Mutating a nanobody against an Mrr domain-containing protein

The target is a restriction endonuclease type IV Mrr domain-containing protein.

Target sequence: MNRSLPESQEHQDLVSMMVRHFEKEGYTAINADIPGMTKPAIIYGTNRNHVPDLTAMKSSTFIILEAETSDTILDDHTTSQWSLFADAARKAGGEFHVVVPKGSRSVAEQRAANLGISIDTIWTPK

Starting nanobody, numbered sequentially along the chain: QVQLVESGGGLVQVGGSLRLSCVVSGSVSRLFFIGWYRQAPGKRREMVADIYGNGSTNYAGSVKGRFTISRDNAKKTSYLQMNNVKPEDTGVYYCRLLYPREYWGQGTQVTVSS

The two are predicted to dock like this:
Amino acid sequence: MNRSLPESQEHQDLVSMMVRHFEKEGYTAINADIPGMTKPAIIYGTNRNHVPDLTAMKSSTFIILEAETSDTILDDHTTSQWSLFADAARKAGGEFHVVVPKGSRSVAEQRAANLGISIDTIWTPK
Amino acid sequence: QVQLVESGGGLVQVGGSLRLSCVVSGSVSRLFFIGWYRQAPGKRREMVADIYGNGSTNYAGSVKGRFTISRDNAKKTSYLQMNNVKPEDTGVYYCRLLYPREYWGQGTQVTVSS
């Protein structure tokens, strides 16, 4: 019997924060990989498939969002996810967003630059 | 509210061709991610082809060069052109839409006979 390993509590807290924020700001069709919510649909790639942490709609714009903790921003897994989701968002005419802990914005920006991808919005806790 | 209806399945000889259609109805103004998936008896559903909002496509390796996915946004319809079919292409073909939630059709049977 195979089970997914749980995400860290910090990671889950970031996703939950974004769910609450998106709800408050009028985003719709919010799906999130946290207890009590419908998981986002899998995004298929050429080599690797990934399930986003959060998907939503802002008006007619499809949003794919990933949460990273300060210690996962530079992981190879994160490279695979960000590359896939940024590409899928671009092809769909949507946006790719990332949420990171307070103080990690610069690391996320540098990682995206090193990967040659665009992140439409980087979110941080207040 | 959103419904997907597949059609065009049936019996086809090895090496033959078949065209599947998926009509999307309900409150959908755009087809963001629409694709075709298939399931053989006793196996898990697998991706066959996806087409994105900007017209880009993605294919499973086993069908690349033989199948072509397309769409007509005005008719809210996706097509899967299946050429040079093989026995391994036998299965139930499902249409999948991601907008904004995931929706599936009920499937259409394709049977490849020798």

All structures and binding effects described here are predicted by computation, and none has been measured in a lab.

Variant 1. Ser56Gln, in the nanobody's CDR2, is predicted to bind more weakly than the starting design, which remains the incumbent (the best design so far). Ser56 rests against Lys91 in a target helix. Glutamine's extra length may be hard to fit there, but the variant has no reliable pose in which to check.

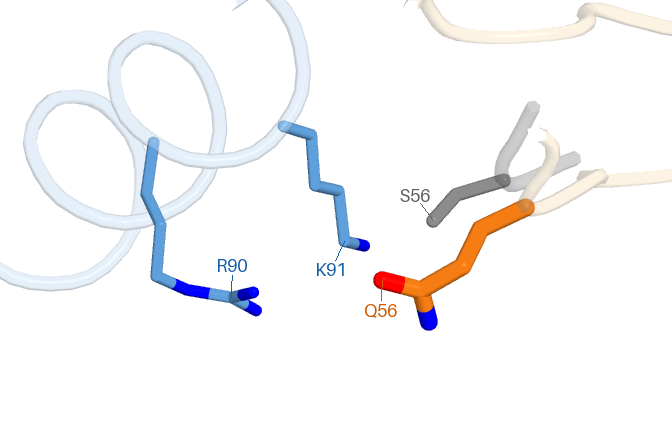
Ser56Gln beside target Arg90 and Lys91, with the old side chain in gray, the new one in orange and target residues in blue. In every panel, a dashed line is a polar contact in that particular model; a bond that most other predictions lack is treated as absent in the text.

Variant 2. Pro100Ile, in CDR3, gives weaker predicted binding. The proline lies against target Ala29 and Met57, and with isoleucine the complex becomes uncertain. Both residues are nonpolar, so the likelier problem is the bulkier, branched shape or a change in how the loop bends.

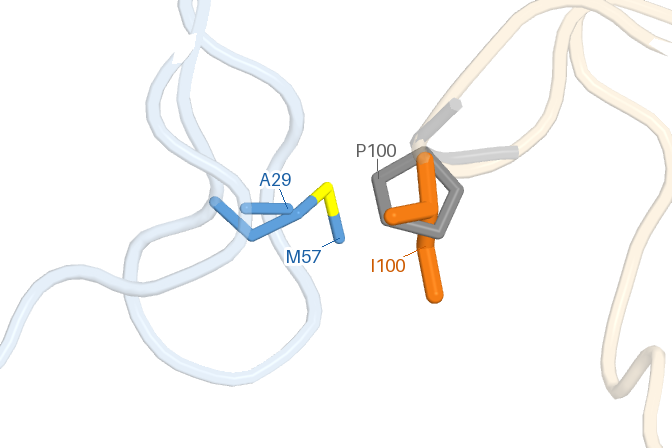
Pro100Ile with target Ala29 and Met57.

Variant 3. With Phe32Val in CDR1, the nanobody is predicted to bind much more weakly. Phe32 covers Met57 and Phe62, a hydrophobic patch on the target's strands. The variant cannot be placed with confidence, which suggests that in this design the smaller valine leaves too little contact to hold the pose.

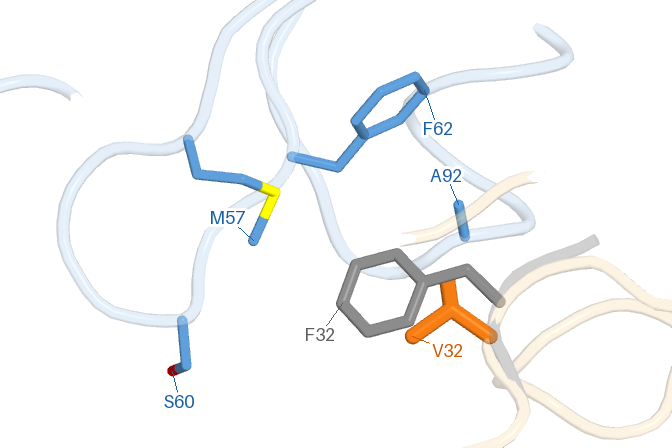
Phe32Val near target Met57, Ser60, Phe62 and Ala92.

Variant 4. Asn58Glu, in CDR2, is predicted to bind more weakly. Asn58 only grazes the target loop of Tyr44, Gly45 and Thr46. Glutamate adds length and negative charge, but such light contact does not explain why the pose becomes unreliable.

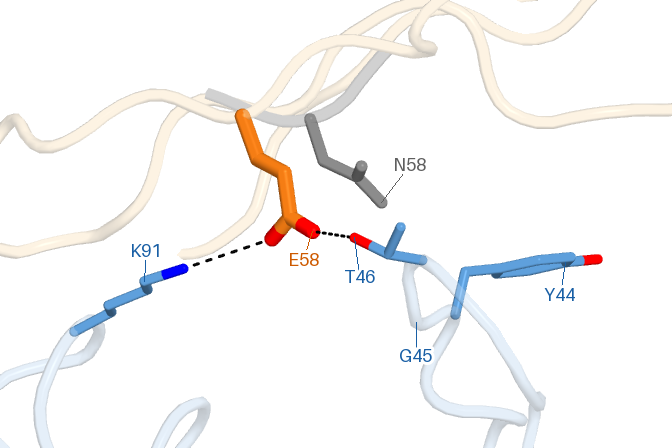
Asn58Glu with target Tyr44, Gly45, Thr46 and Lys91.

Variant 5. Arg30Lys, in CDR1, also weakens predicted binding. Arg30 just brushes target Ala92, and lysine keeps its positive charge, yet no convincing complex emerges. The contacts offer no clear reason.

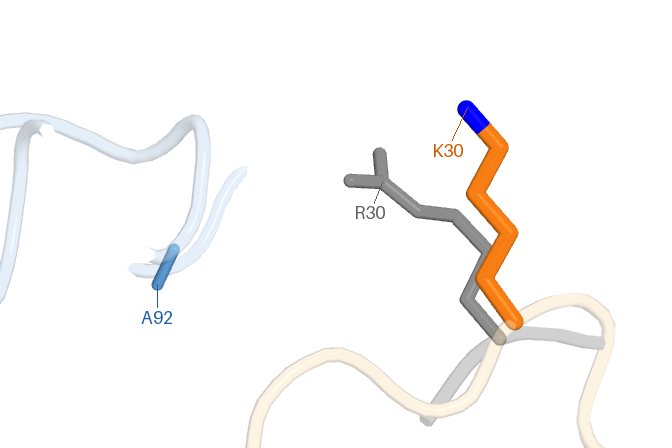
Arg30Lys next to target Ala92.

Variant 6. Pro100Phe is predicted to bind more weakly than the incumbent. Proline's contact with target Ala29 and Met57 again gives way to an uncertain pose. An aromatic ring can pair well with methionine, but there may be too little room for one here.

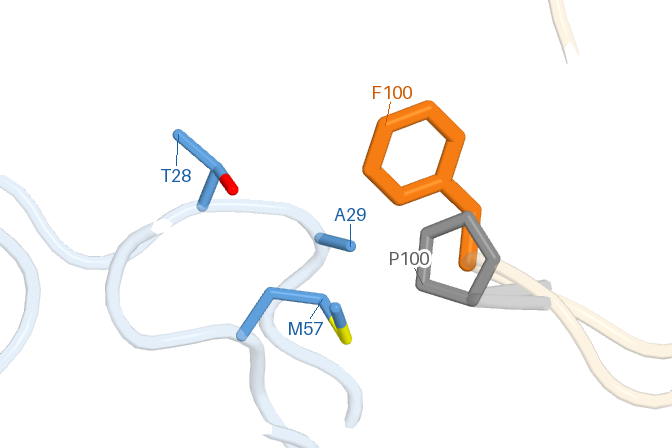
Pro100Phe near target Thr28, Ala29 and Met57.

Variant 7. For Tyr52Asp, in CDR2, the prediction is much weaker binding. Tyr52 lies against target Lys91, while the aspartate variant has no dependable pose. A negative charge near lysine sounds attractive, but lysine also has a long hydrocarbon stem, and covering it with a ring may matter more.

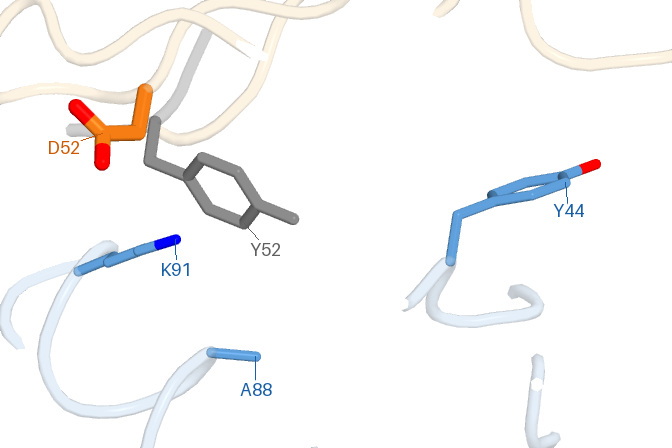
Tyr52Asp with target Tyr44, Ala88 and Lys91.

Variant 8. Asn54Val, also in CDR2, is predicted to bind far more weakly. Asn54 leans on target Lys91, and their backbones share a hydrogen bond. With valine the placement is unresolved. Valine branches close to the backbone and tolerates fewer conformations than asparagine, so it may distort the turn that presents this bond.

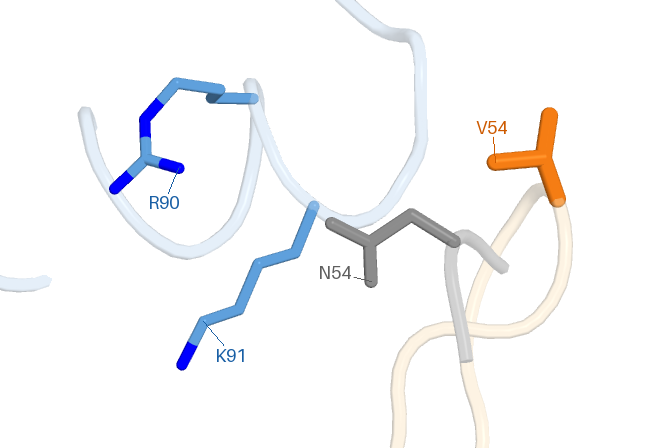
Asn54Val beside target Arg90 and Lys91.

Variant 9. Leu98Asn, in CDR3, brings a large drop in predicted binding. Leu98 sits against target Ala41 and Phe62, and the variant yields no trustworthy complex. Asparagine is similar in size but polar, and burying its amide against those nonpolar side chains is probably costly.

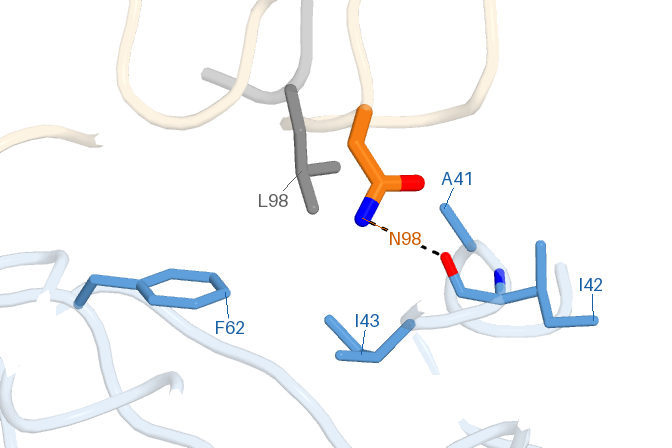
Leu98Asn with target Ala41, Ile42, Ile43 and Phe62.

Variant 10. Arg30Ile, Phe33Asn, Asn58Glu and Pro100Phe together are predicted to bind much more weakly. The pose is uncertain. In the incumbent, CDR1's Phe33 contacts target Ile43, Phe62, Ala88 and Ala92, a nonpolar surface that seems ill suited to asparagine. However, Asn58Glu and Pro100Phe each lose on their own, so Phe33Asn cannot be singled out. The starting design is still the incumbent.

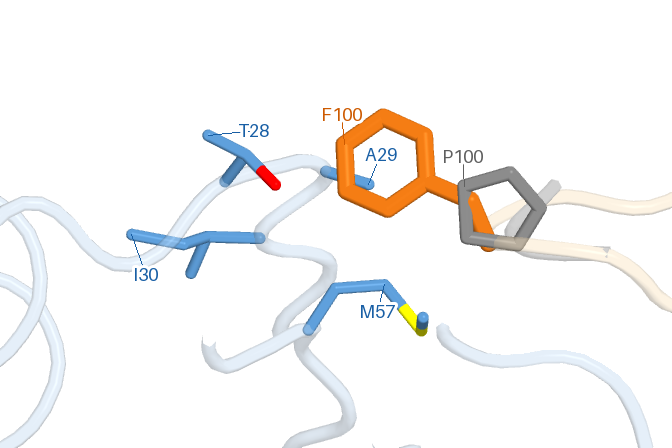
Pro100Phe, with the variant overlaid on the earlier design's pose, near target Thr28, Ala29, Ile30 and Met57.

Variant 11. Gly53Leu, in CDR2, is predicted to bind more tightly and becomes the incumbent. Gly53 offers only a backbone hydrogen bond to target Lys91. Leucine gives up that bond but packs against target Ala92, and the added hydrophobic contact plausibly outweighs the loss. In this complex the nanobody's Tyr52 also reaches target Ala88.

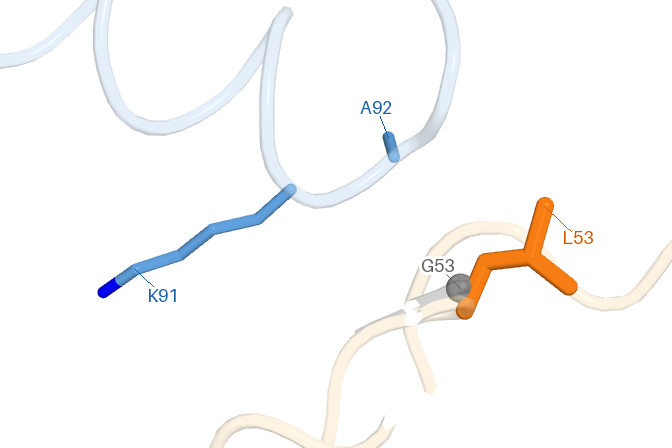
Gly53Leu beside target Lys91 and Ala92.

Variant 12. Tyr52Val is predicted to bind more weakly than the new incumbent. Tyrosine spans target Ala88 and Lys91, whereas valine keeps only Lys91. Being nonpolar appears insufficient without the reach to extend along the helix.

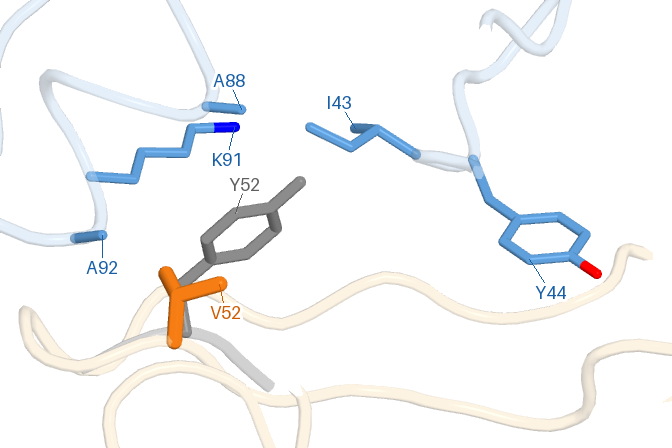
Tyr52Val with target Ile43, Tyr44, Ala88, Lys91 and Ala92.

Variant 13. Combining Ser56Arg, Leu98Val, Tyr99Phe and Pro100Phe makes predicted binding much weaker. In the incumbent, Ser56 touches target Lys91, Leu98 meets target Phe62, Tyr99 skims target Met57, and Pro100 contacts target Ala29, Met57 and Phe62. The variant has no credible pose. Arginine puts positive charge near a lysine, valine shortens a hydrophobic contact and Pro100Phe has already lost alone, so several causes are possible.

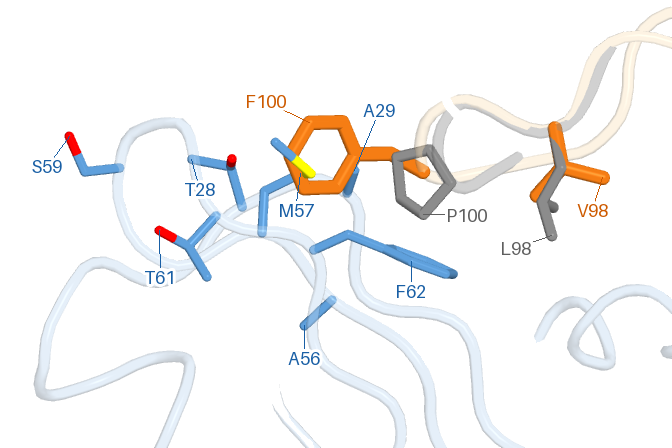
Pro100Phe and Leu98Val, with the variant overlaid on the earlier design's pose, near target Ala29, Met57 and Phe62.

Variant 14. The set of Tyr52Trp, Asn54Arg, Arg96Thr and Glu102Arg is predicted to bind more weakly. In CDR2, Trp52 keeps target Ala88 and Lys91 and adds Ala92, while Arg54 retains the backbone bond and packing with target Lys91 and adds Gly93. In CDR3, Thr96 loses arginine's hydrogen bond to the backbone of target Ile42. Arg102 takes over that bond and rests on target Tyr44, replacing glutamate's contact with target Ala41. The contacts look reasonable and do not explain the loss, nor can any one mutation be blamed.

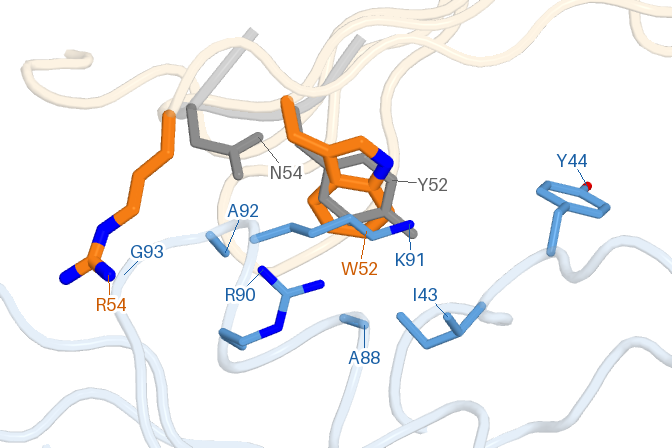
Tyr52Trp and Asn54Arg near target Ala88, Arg90, Lys91, Ala92 and Gly93.

Variant 15. Pro100Met leads to weaker predicted binding. Methionine keeps proline's contacts with target Ala29 and Met57 but loses Phe62. As with isoleucine and phenylalanine, a larger side chain seems to fit this part of CDR3 less well.

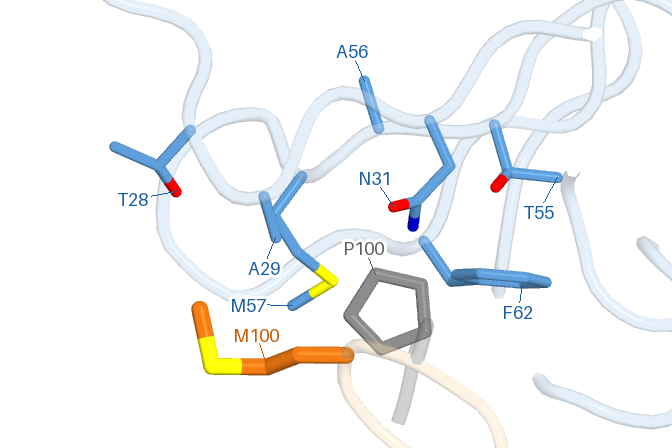
Pro100Met with target Ala29, Asn31, Thr55, Met57 and Phe62.

Variant 16. Phe32Val, now on the Gly53Leu background, is predicted to bind more tightly and takes over as incumbent. Valine keeps target Met57 and Phe62 but lets go of Ala92, and the interface shifts. The nanobody's Tyr99 gains packing on target Pro40 and Ala41, plus a hydrogen bond to the Ala41 backbone. Meanwhile, framework Tyr37 leaves target Tyr44, Arg96 loses its bond to target Ile42, and Pro100 leaves target Ala29. The same mutation loses badly in variant 3, and the only difference is Leu53. Perhaps its hold on target Ala92 lets the nanobody resettle around a smaller residue 32.

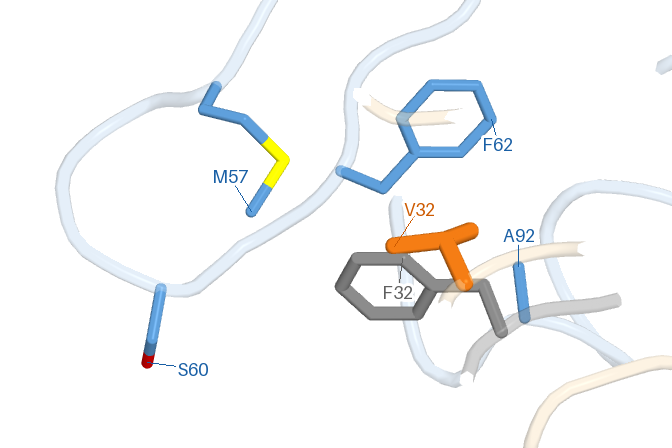
Phe32Val near target Met57, Ser60, Phe62 and Ala92.

Variant 17. Val32Leu, Phe33Ile, Pro100Gly and Arg101Asp together are predicted to bind much more tightly, and all carry into the new incumbent. Leu32 stays on target Met57 and Phe62. Ile33 packs against target Ala92, whereas Phe33 has no consistent contact in the preceding design. Gly100 gives up proline's packing on target Met57 and its backbone hydrogen bond to target Asn31, and only skims the surface. Asp101, like the arginine it replaces, touches target Ala29 and hydrogen bonds to Asn31 despite the reversed charge.

Elsewhere, Tyr37 returns to target Tyr44, Arg96 regains its bond to the target's Ile42 backbone, and Leu53 forms a backbone bond with target Lys91. Tyr99 loses its contacts with target Pro40 and Ala41. A better-fitting CDR1 and a more flexible CDR3 may let these contacts form together, but no mutation is isolated.

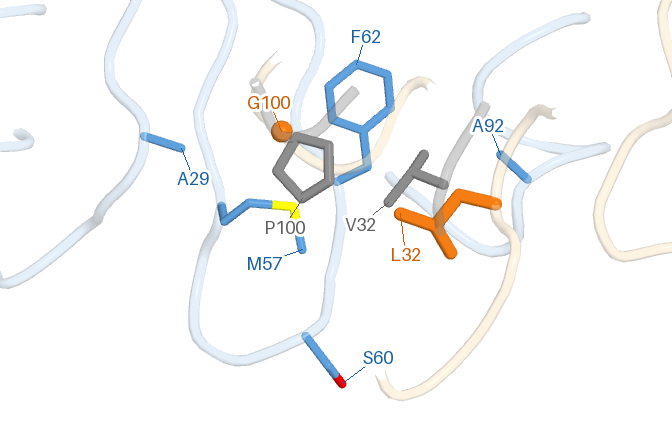
Val32Leu and Pro100Gly near target Ala29, Met57, Ser60, Phe62 and Ala92.

Variant 18. With Tyr52Asn, predicted binding is far weaker, and the incumbent stays. Tyr52 by now spans target Ala88, Lys91 and Ala92, while the asparagine variant has no reliable pose. As with aspartate, a short polar side chain probably cannot cover this face of the helix.

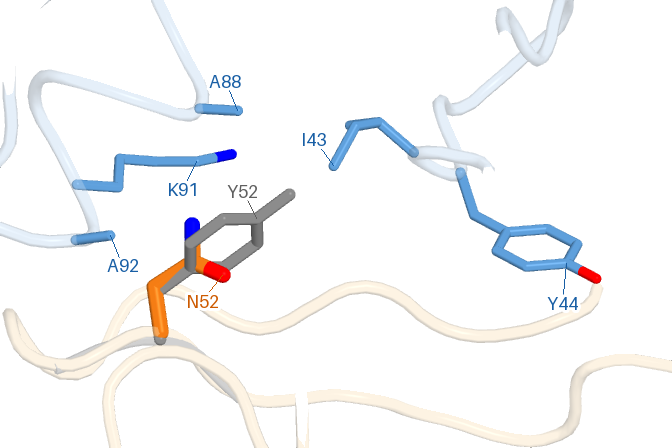
Tyr52Asn, with the variant overlaid on the earlier design's pose, near target Tyr44, Ala88, Lys91 and Ala92.

The best design overall is variant 17, which differs from the start by Phe32Leu, Phe33Ile, Gly53Leu, Pro100Gly and Arg101Asp. It is predicted to bind much more tightly than the starting nanobody, with a confidently modelled interface.

Final sequence: QVQLVESGGGLVQVGGSLRLSCVVSGSVSRLLIIGWYRQAPGKRREMVADIYLNGSTNYAGSVKGRFTISRDNAKKTSYLQMNNVKPEDTGVYYCRLLYGDEYWGQGTQVTVSS

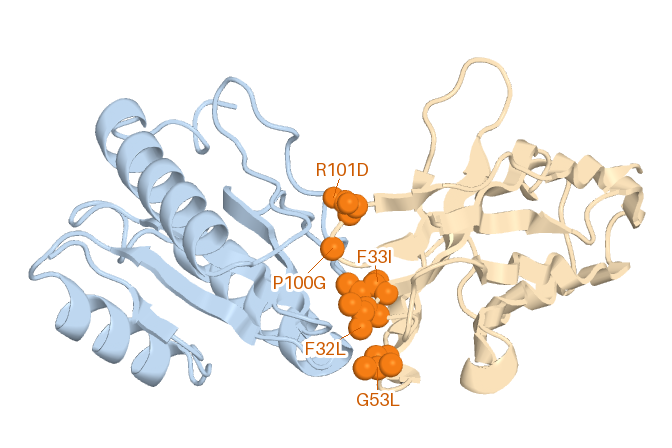
The whole final complex, with the target in pale blue, the nanobody in pale orange and the side chains that differ from the start as orange spheres.

The predictions favor a binder that covers the target helix at Ala88, Lys91 and Ala92 with nonpolar surface. On the nanobody, that means an aromatic Tyr52, Leu53 and Ile33, with Ser56 alongside and backbone hydrogen bonds from residues 53 and 54 to target Lys91. Target Met57 and Phe62 take a hydrophobic residue at nanobody position 32, whose best size depends on the rest of the design. Nanobody Tyr99 also rests on target Met57, and Arg30 hydrogen bonds to the backbone of target Ser60.

Along the target's loops, the favored design sets Leu98 and Glu102 against Ala41, bonds Arg96 to the Ile42 backbone, and places framework Tyr37 and Met47 on Tyr44. Nanobody position 100 seems to need a compact residue, next to a hydrogen bonding partner for target Asn31 at 101. Ile33, Leu32, Gly100 and Asp101 are supported only as a group.

The predictions argue against small or polar replacements for nanobody Tyr52, valine at 54, asparagine at 98 and bulky side chains at 100. Gln56, Glu58 and Lys30 also fare worse, though only the starting background tests them singly, and Phe32Val shows that such a result can reverse once another position changes.